# Editing a minibinder against 4a-hydroxytetrahydrobiopterin dehydratase

A phenylalanine sits near the start of a helix in 4a-hydroxytetrahydrobiopterin dehydratase from Flavobacteriales, our target. A row of nonpolar side chains continues along the helix, and beside it runs the edge of a beta strand.

The target sequence: MNDWIIIKNRLVKEFIFKDFMESVKFINQVAEEAELLNHHPTLINTYNKVKVELWTHTVDEITELDYLLKEKIEKINSSLSK

The starting binder, 63 residues long: MEYVEVIVDVIRTKDGVNVYIDLGDGEYIELFFKKAPDLNFLFAIYRYYEKKGKLPIIKIIFH

Here is the predicted structure of the unmutated complex.
Amino acid sequence: MNDWIIIKNRLVKEFIFKDFMESVKFINQVAEEAELLNHHPTLINTYNKVKVELWTHTVDEITELDYLLKEKIEKINSSLSK
Amino acid sequence: MEYVEVIVDVIRTKDGVNVYIDLGDGEYIELFFKKAPDLNFLFAIYRYYEKKGKLPIIKIIFH
Repeated sequence: MNDWIIIKNRLVKEFIFKDFMESVKFINQVAEEAELLNHHPTLINTYNKVKVELWTHTVDEITELDYLLKEKIEKINSSLSK
Repeated sequence: MEYVEVIVDVIRTKDGVNVYIDLGDGEYIELFFKKAPDLNFLFAIYRYYEKKGKLPIIKIIFH
């Protein structure tokens, strides 16, 4: 149901976790994946919520790397929801 | 509930990763990580503001 939307040339999705510990686990795993891809998001954390914004700064638009990172983030979220 | 914006800038250099934290109340923290940053410091930011009755909205920007 909750899905990614495009706002101002950015892929945006808000993830909601059961508690703050889970949101930090998500953030750490996303950061680790971003380092592996050498491609990074902006994360906005409010306790158990994390808003993710993806875009490629050098061209100021969404690129294939953003979609790749999106898929990796969805996999991370799926593994944590169990 | 009273909110405060916290800005975390994560900057990779040849020597490692520098993390600059603007706590939003005039206080600043600098951290250094040799490899990938450990973002568990978010717990400390939350605890810092919990004592003050405030909720941080933490914007993490990777450069």

The binder's first helix lies against the target's Phe20, Met21, Val24 and Ile27, while its fourth strand pairs with the backbone of target Leu43 and Asn45. Nothing here is measured: structures and outcomes alike come from computation. Each mutant is made from, and compared with, the best design so far, called the reference.

## Leu42 to Phe, Ile57 to Thr

What do a ring on the binder's helix and a hydroxyl on its strand bring? A large predicted loss. Phe42 keeps leucine's contacts with target Val24 and Ile27 and reaches Asn45, while Thr57 gains a hydrogen bond to target Thr46. However, the hydrogen bonds to target Asn28 disappear, as does packing on Pro41. The bulkier ring may displace the helix.

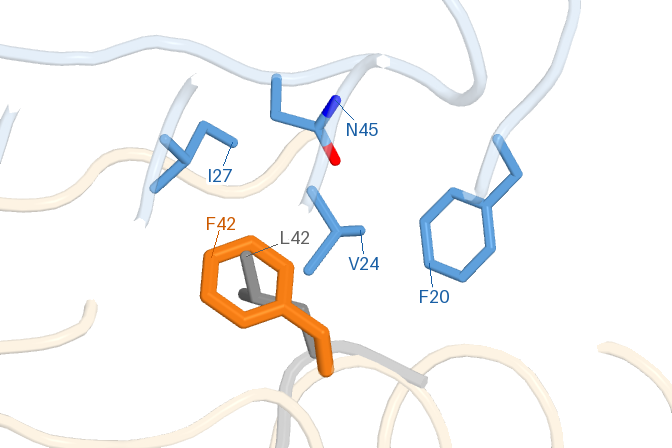
Leu42 to Phe near target Phe20, Val24, Ile27 and Asn45, with the old side chain gray, the new orange and target residues blue. Throughout, dashed lines are the polar contacts of just the one model drawn; a bond that most other predictions lack is treated as absent in the text.

## Phe43 to Asn, Tyr46 to Trp

Can the helix trade one ring for an amide and enlarge another? The calculation disfavors it. Trp46 meets target Phe20 and Tyr47 as tyrosine does, but Asn43 only grazes the patch that Phe43 covers, and binder Leu39 leaves target Ile27. Lost nonpolar packing is a likely cause.

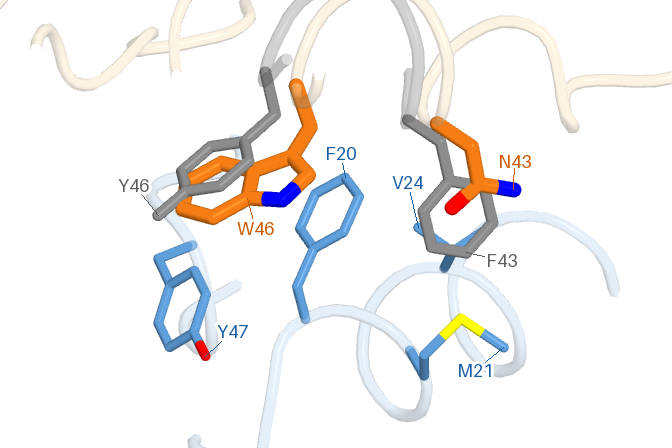
Tyr46 to Trp and Phe43 to Asn beside target Phe20, Met21, Val24 and Tyr47.

## Asn40 to Gln

Does lengthening this helix amide matter? Yes, the mutant underperforms in silico. Asn40 hydrogen-bonds to target Asn28, whereas Gln40 finds no lasting partner. The extra carbon probably misplaces the amide.

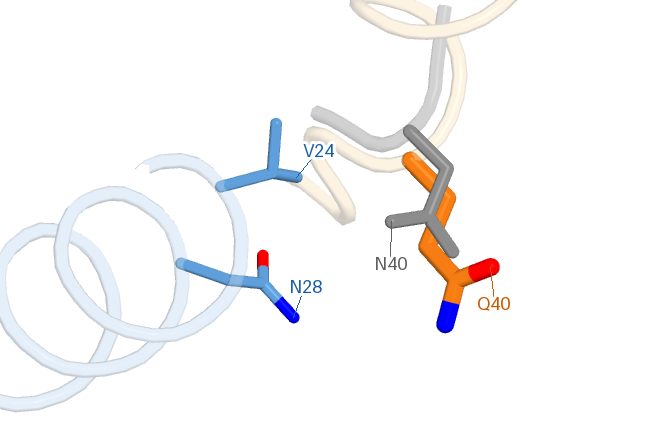
Asn40 to Gln with target Val24 and Asn28.

## Pro37 to His, Leu42 to Ile, Pro56 to Thr

What if two prolines go and leucine becomes its isomer? The result is a predicted loss. Loop residue His37 reaches target Ala31 and Glu32, Ile42 swaps target Val24 for Phe20, and Thr56 makes a backbone hydrogen bond to target Tyr47. Meanwhile binder Ile60 stops packing against target Leu43, which may help offset the new contacts.

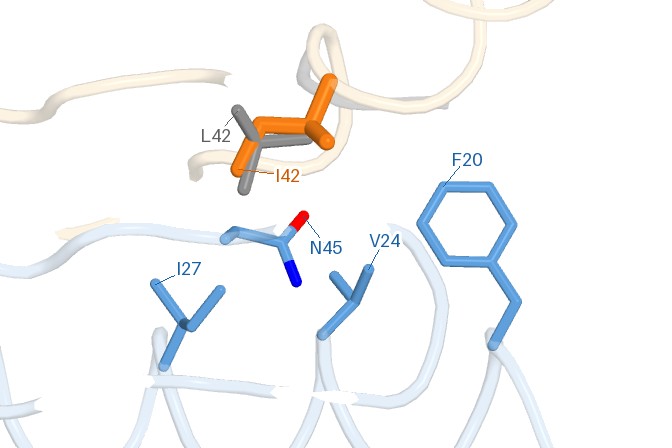
Leu42 to Ile among target Phe20, Val24, Ile27 and Asn45.

## Arg12 to Lys, Leu39 to Gln

How do a different positive charge and a polar helix residue fare? They are disfavored by the calculation. Lys12 preserves the salt bridge to target Glu35, and Gln39 retains leucine's contacts while adding packing against target Asn28. The contacts leave this loss unexplained.

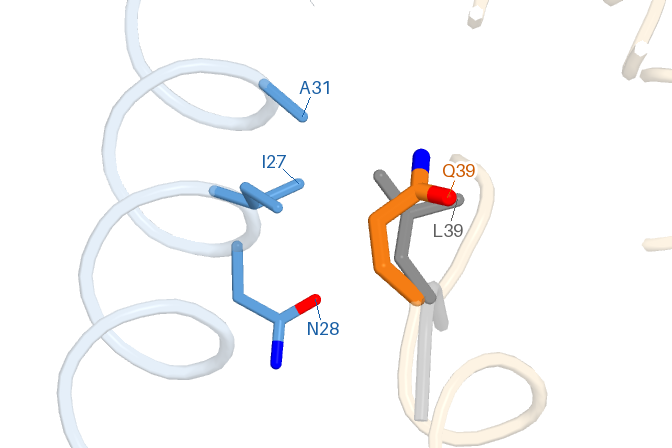
Leu39 to Gln beside target Ile27, Asn28 and Ala31.

## Tyr46 to Gln

What happens when an amide replaces this helix ring? The mutant outperforms in silico and becomes the reference. Both side chains rest against target Phe20 and Tyr47, so the contacts offer no clear reason. Perhaps slender, flexible glutamine fits there more easily.

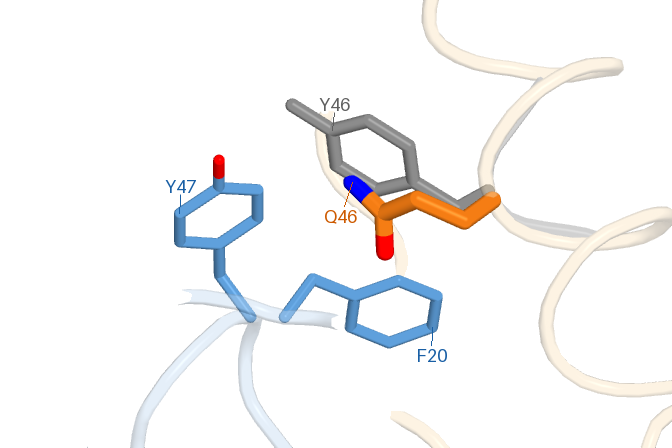
Tyr46 to Gln with target Phe20 and Tyr47.

## Phe43 to Met, Gln46 to Tyr, Lys59 to Ile

How does tyrosine do on returning with methionine and isoleucine? The combination is strongly disfavored. Tyr46 adds hydrogen bonds to target Asn45 and Tyr47, and Met43 keeps phenylalanine's partners. Yet Ile59 loses target Thr42, and binder Leu42 loses target Val24. Undoing the earlier gain may contribute, though no edit is isolated here.

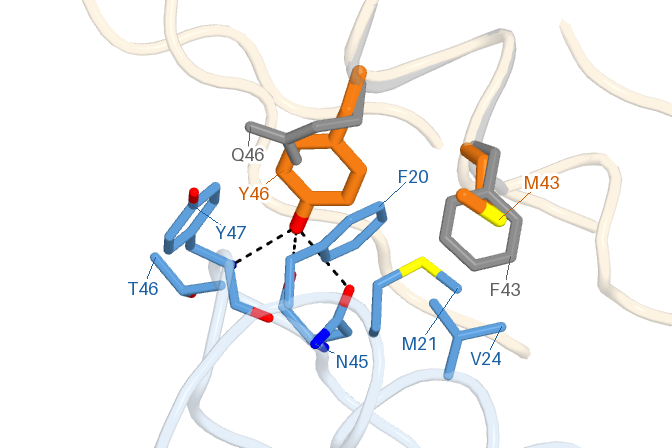
Gln46 to Tyr and Phe43 to Met near target Phe20, Met21, Val24, Asn45 and Tyr47.

## Leu39 to Gln, Phe43 to Met

Do two flexible side chains suit the helix? They bring a predicted loss. Met43 lacks phenylalanine's contact with target Val24. Gln39 touches target Asn28, but binder positions 39 and 40 no longer hydrogen-bond to it, suggesting a less well seated helix.

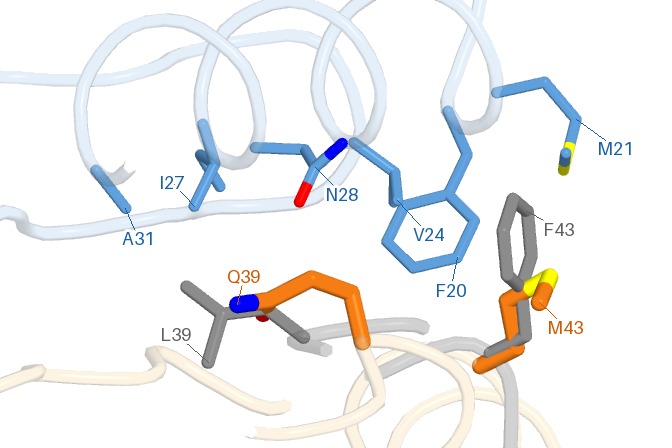
Leu39 to Gln and Phe43 to Met along target Phe20, Met21, Val24, Ile27 and Asn28.

## Pro37 to Val, Ile57 to Val

What does valine do in both loop and strand? The pair is favored by the calculation, and both edits join the reference. Position 37 goes from brushing target Glu35 to brushing Ala31, and position 57 still only skims the target strand. Binder Ile60 now reaches target Ile27, so the benefit may be indirect.

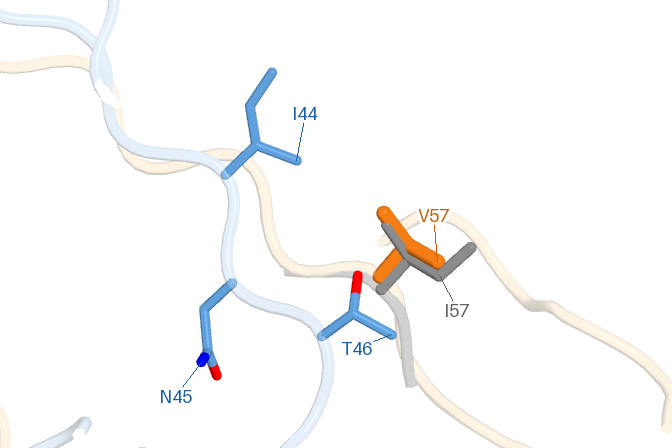
Ile57 to Val beside target Ile44, Asn45 and Thr46.

## Leu42 to Ile, Phe43 to Met, His63 to Leu

Can the helix take other nonpolar shapes, with leucine ending the chain? This mutant underperforms badly in silico, and its placement on the target becomes uncertain. In the reference, His63 hardly meets the target while Leu42 and Phe43 cover its nonpolar row, making the helix edits the likelier cause.

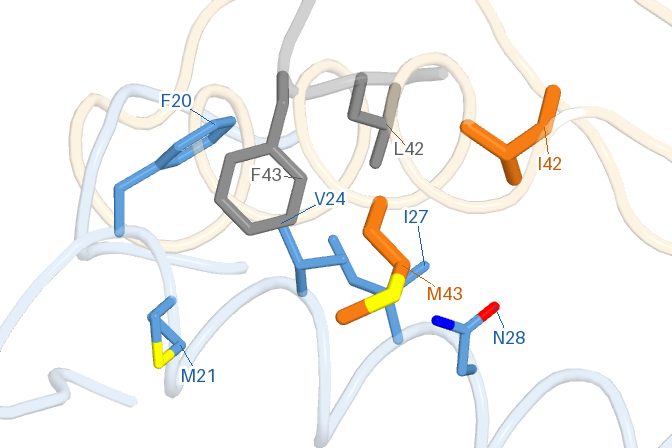
Phe43 to Met and Leu42 to Ile, overlaid on the earlier pose near target Phe20, Met21, Val24 and Ile27.

## Lys59 to Met

Can methionine stand in for this strand lysine? The predicted loss is large. Lys59 lies against target Thr42, but the mutant has no reliable docked position. Methionine is similarly long, so the charged tip may matter, although no salt bridge is seen to explain why.

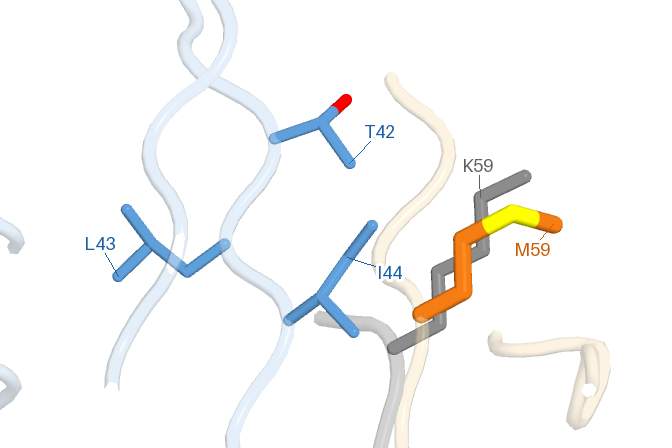
Lys59 to Met, overlaid on the earlier pose beside target Thr42, Leu43 and Ile44.

## Ile60 to Glu

How about a negative charge next door? The calculation heavily disfavors it. Ile60 nestles against target Ile27 and Leu43 and pairs with the latter's backbone, while the mutant cannot be placed with confidence. Burying a carboxylate among nonpolar groups is probably too costly.

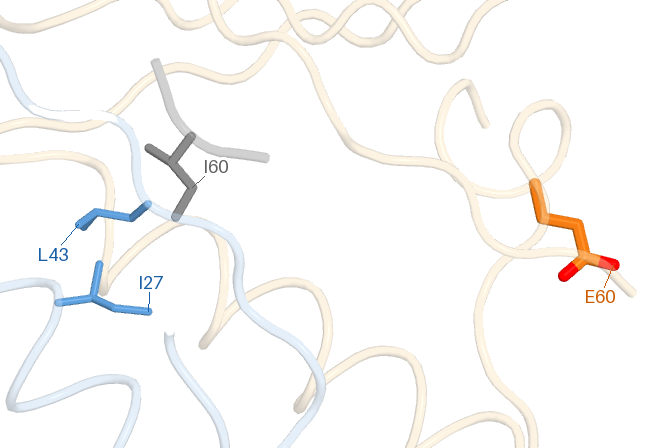
Ile60 to Glu, set on the earlier pose with target Ile27 and Leu43.

## Leu55 to Thr, Val57 to Thr, Phe62 to Gln

What comes of a more polar strand? It underperforms in silico. Phe62 touches target Ala31, His40, Pro41 and Leu43, of which Gln62 keeps only His40. Thr55 largely gives up leucine's packing against target Thr46. New hydrogen bonds, from Thr57 to target Thr46 and from binder Arg12 to target His40, apparently fail to compensate.

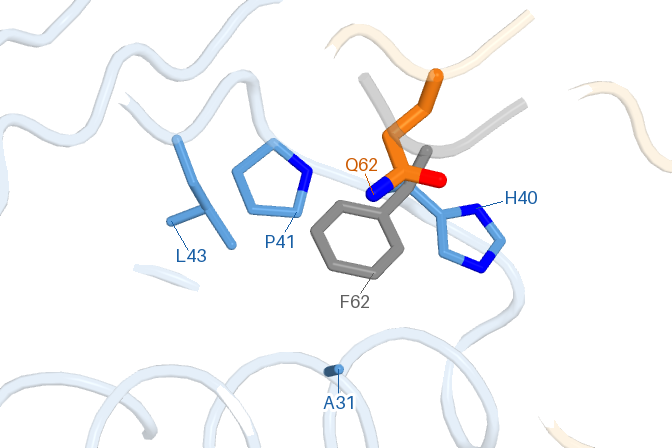
Phe62 to Gln among target Ala31, His40, Pro41 and Leu43.

## Gln46 to Phe, Val57 to Gln

What if the helix takes a ring and the strand an amide? A predicted loss follows. Phe46 shares glutamine's partners, target Phe20 and Tyr47, and position 57 stays peripheral. The contacts say little, though the result fits the earlier preference for glutamine over tyrosine.

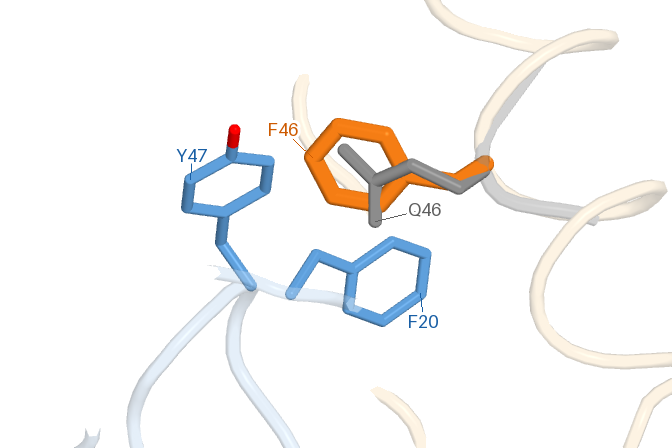
Gln46 to Phe with target Phe20 and Tyr47.

## Arg12 to His

Can histidine replace arginine on the binder's first strand? It is strongly disfavored by the calculation, leaving no dependable model of the complex. Arg12 forms a salt bridge with target Glu35, which shorter, mostly neutral histidine probably cannot sustain.

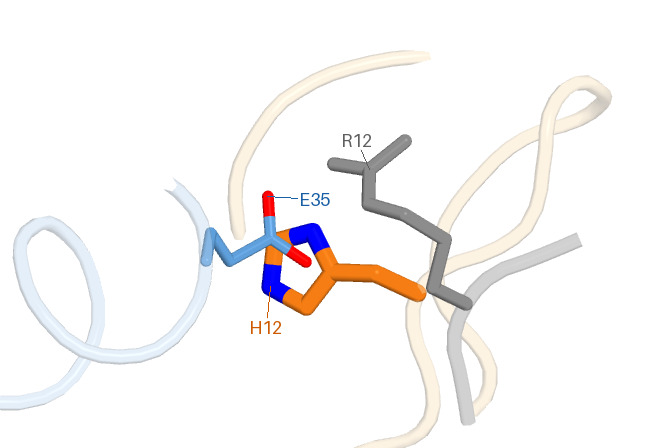
Arg12 to His, set on the earlier pose beside target Glu35.

## Leu39 to Phe, Lys51 to Glu, Phe62 to Trp

What do two larger side chains and a charge reversal yield? A predicted gain, and all three enter the reference. Phe39 keeps leucine's contacts with target Ile27 and Asn28 and adds Ala31. Trp62 covers the same residues as phenylalanine, though its backbone hydrogen bond to target Pro41 is gone. Position 51 makes no lasting target contact either way. Fuller packing around target Ala31 may explain the gain, but no single edit can take credit.

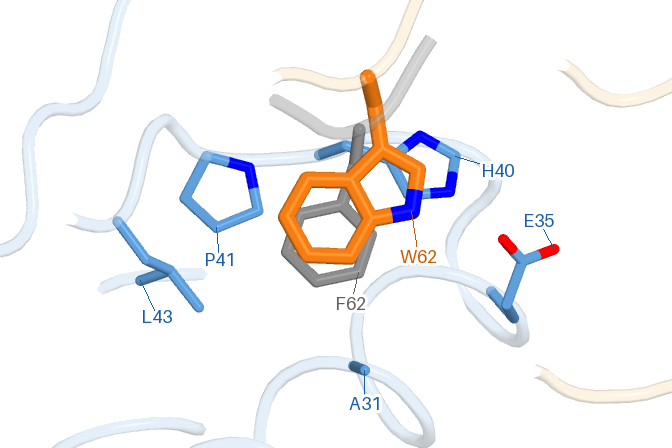
Phe62 to Trp among target Ala31, Glu35, His40, Pro41 and Leu43.

## Phe39 to Leu, Pro56 to Thr, Lys59 to Thr

How does restoring leucine work alongside two strand threonines? The mutant underperforms by a wide margin in silico. Leu39 loses target Ala31, Thr59 only brushes target Thr42 and Ile44 where lysine packs, and position 56 remains marginal. Binder Leu55 and Ile60 also lose target Thr46 and Ile27, respectively, suggesting a general loosening.

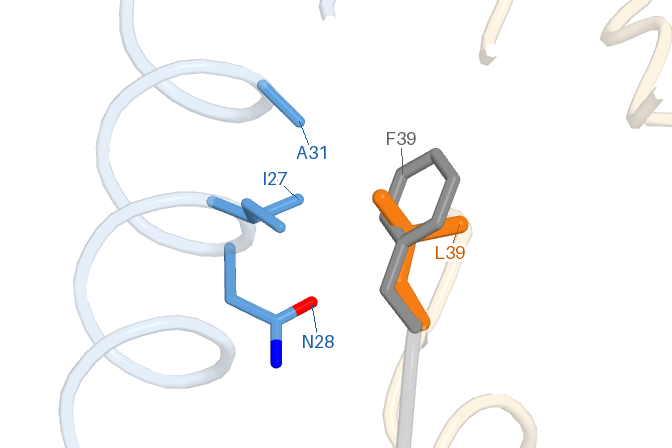
Phe39 to Leu beside target Ile27, Asn28 and Ala31.

## The final design

The best design carries Pro37 to Val, Leu39 to Phe, Tyr46 to Gln, Lys51 to Glu, Ile57 to Val and Phe62 to Trp. It far outperforms the start in silico, and its interface is confidently predicted.

Its sequence: MEYVEVIVDVIRTKDGVNVYIDLGDGEYIELFFKKAVDFNFLFAIQRYYEEKGKLPVIKIIWH

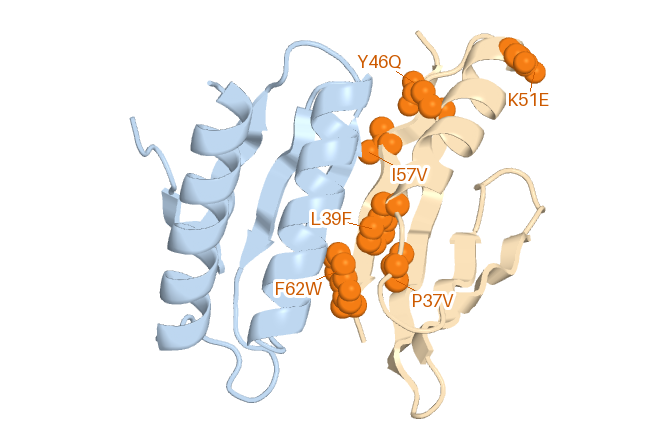
The final complex, with the target pale blue, the binder pale orange and side chains that differ from the start as orange spheres.

## What this target wants

The predictions favor nonpolar cover for the target helix from Phe20 to Ala31, supplied by binder Phe39, Leu42 and Phe43. Along the target strand, they favor backbone pairing through binder Ile58 and Ile60, a nonpolar side chain at 60 and a large aromatic at 62.

Around that core, the preferred polar binder residues are specific: arginine at 12 for target Glu35, asparagine at 40 for target Asn28, lysine at 59, and glutamine over a ring at 46.

Single edits argue against histidine at 12, glutamine at 40, methionine at 59 and glutamate at 60. Every mutant that changes binder Leu42 or Phe43 is also disfavored, though always with other edits present. Overall, the predictions favor preserving nonpolar packing over trading it for extra hydrogen bonds.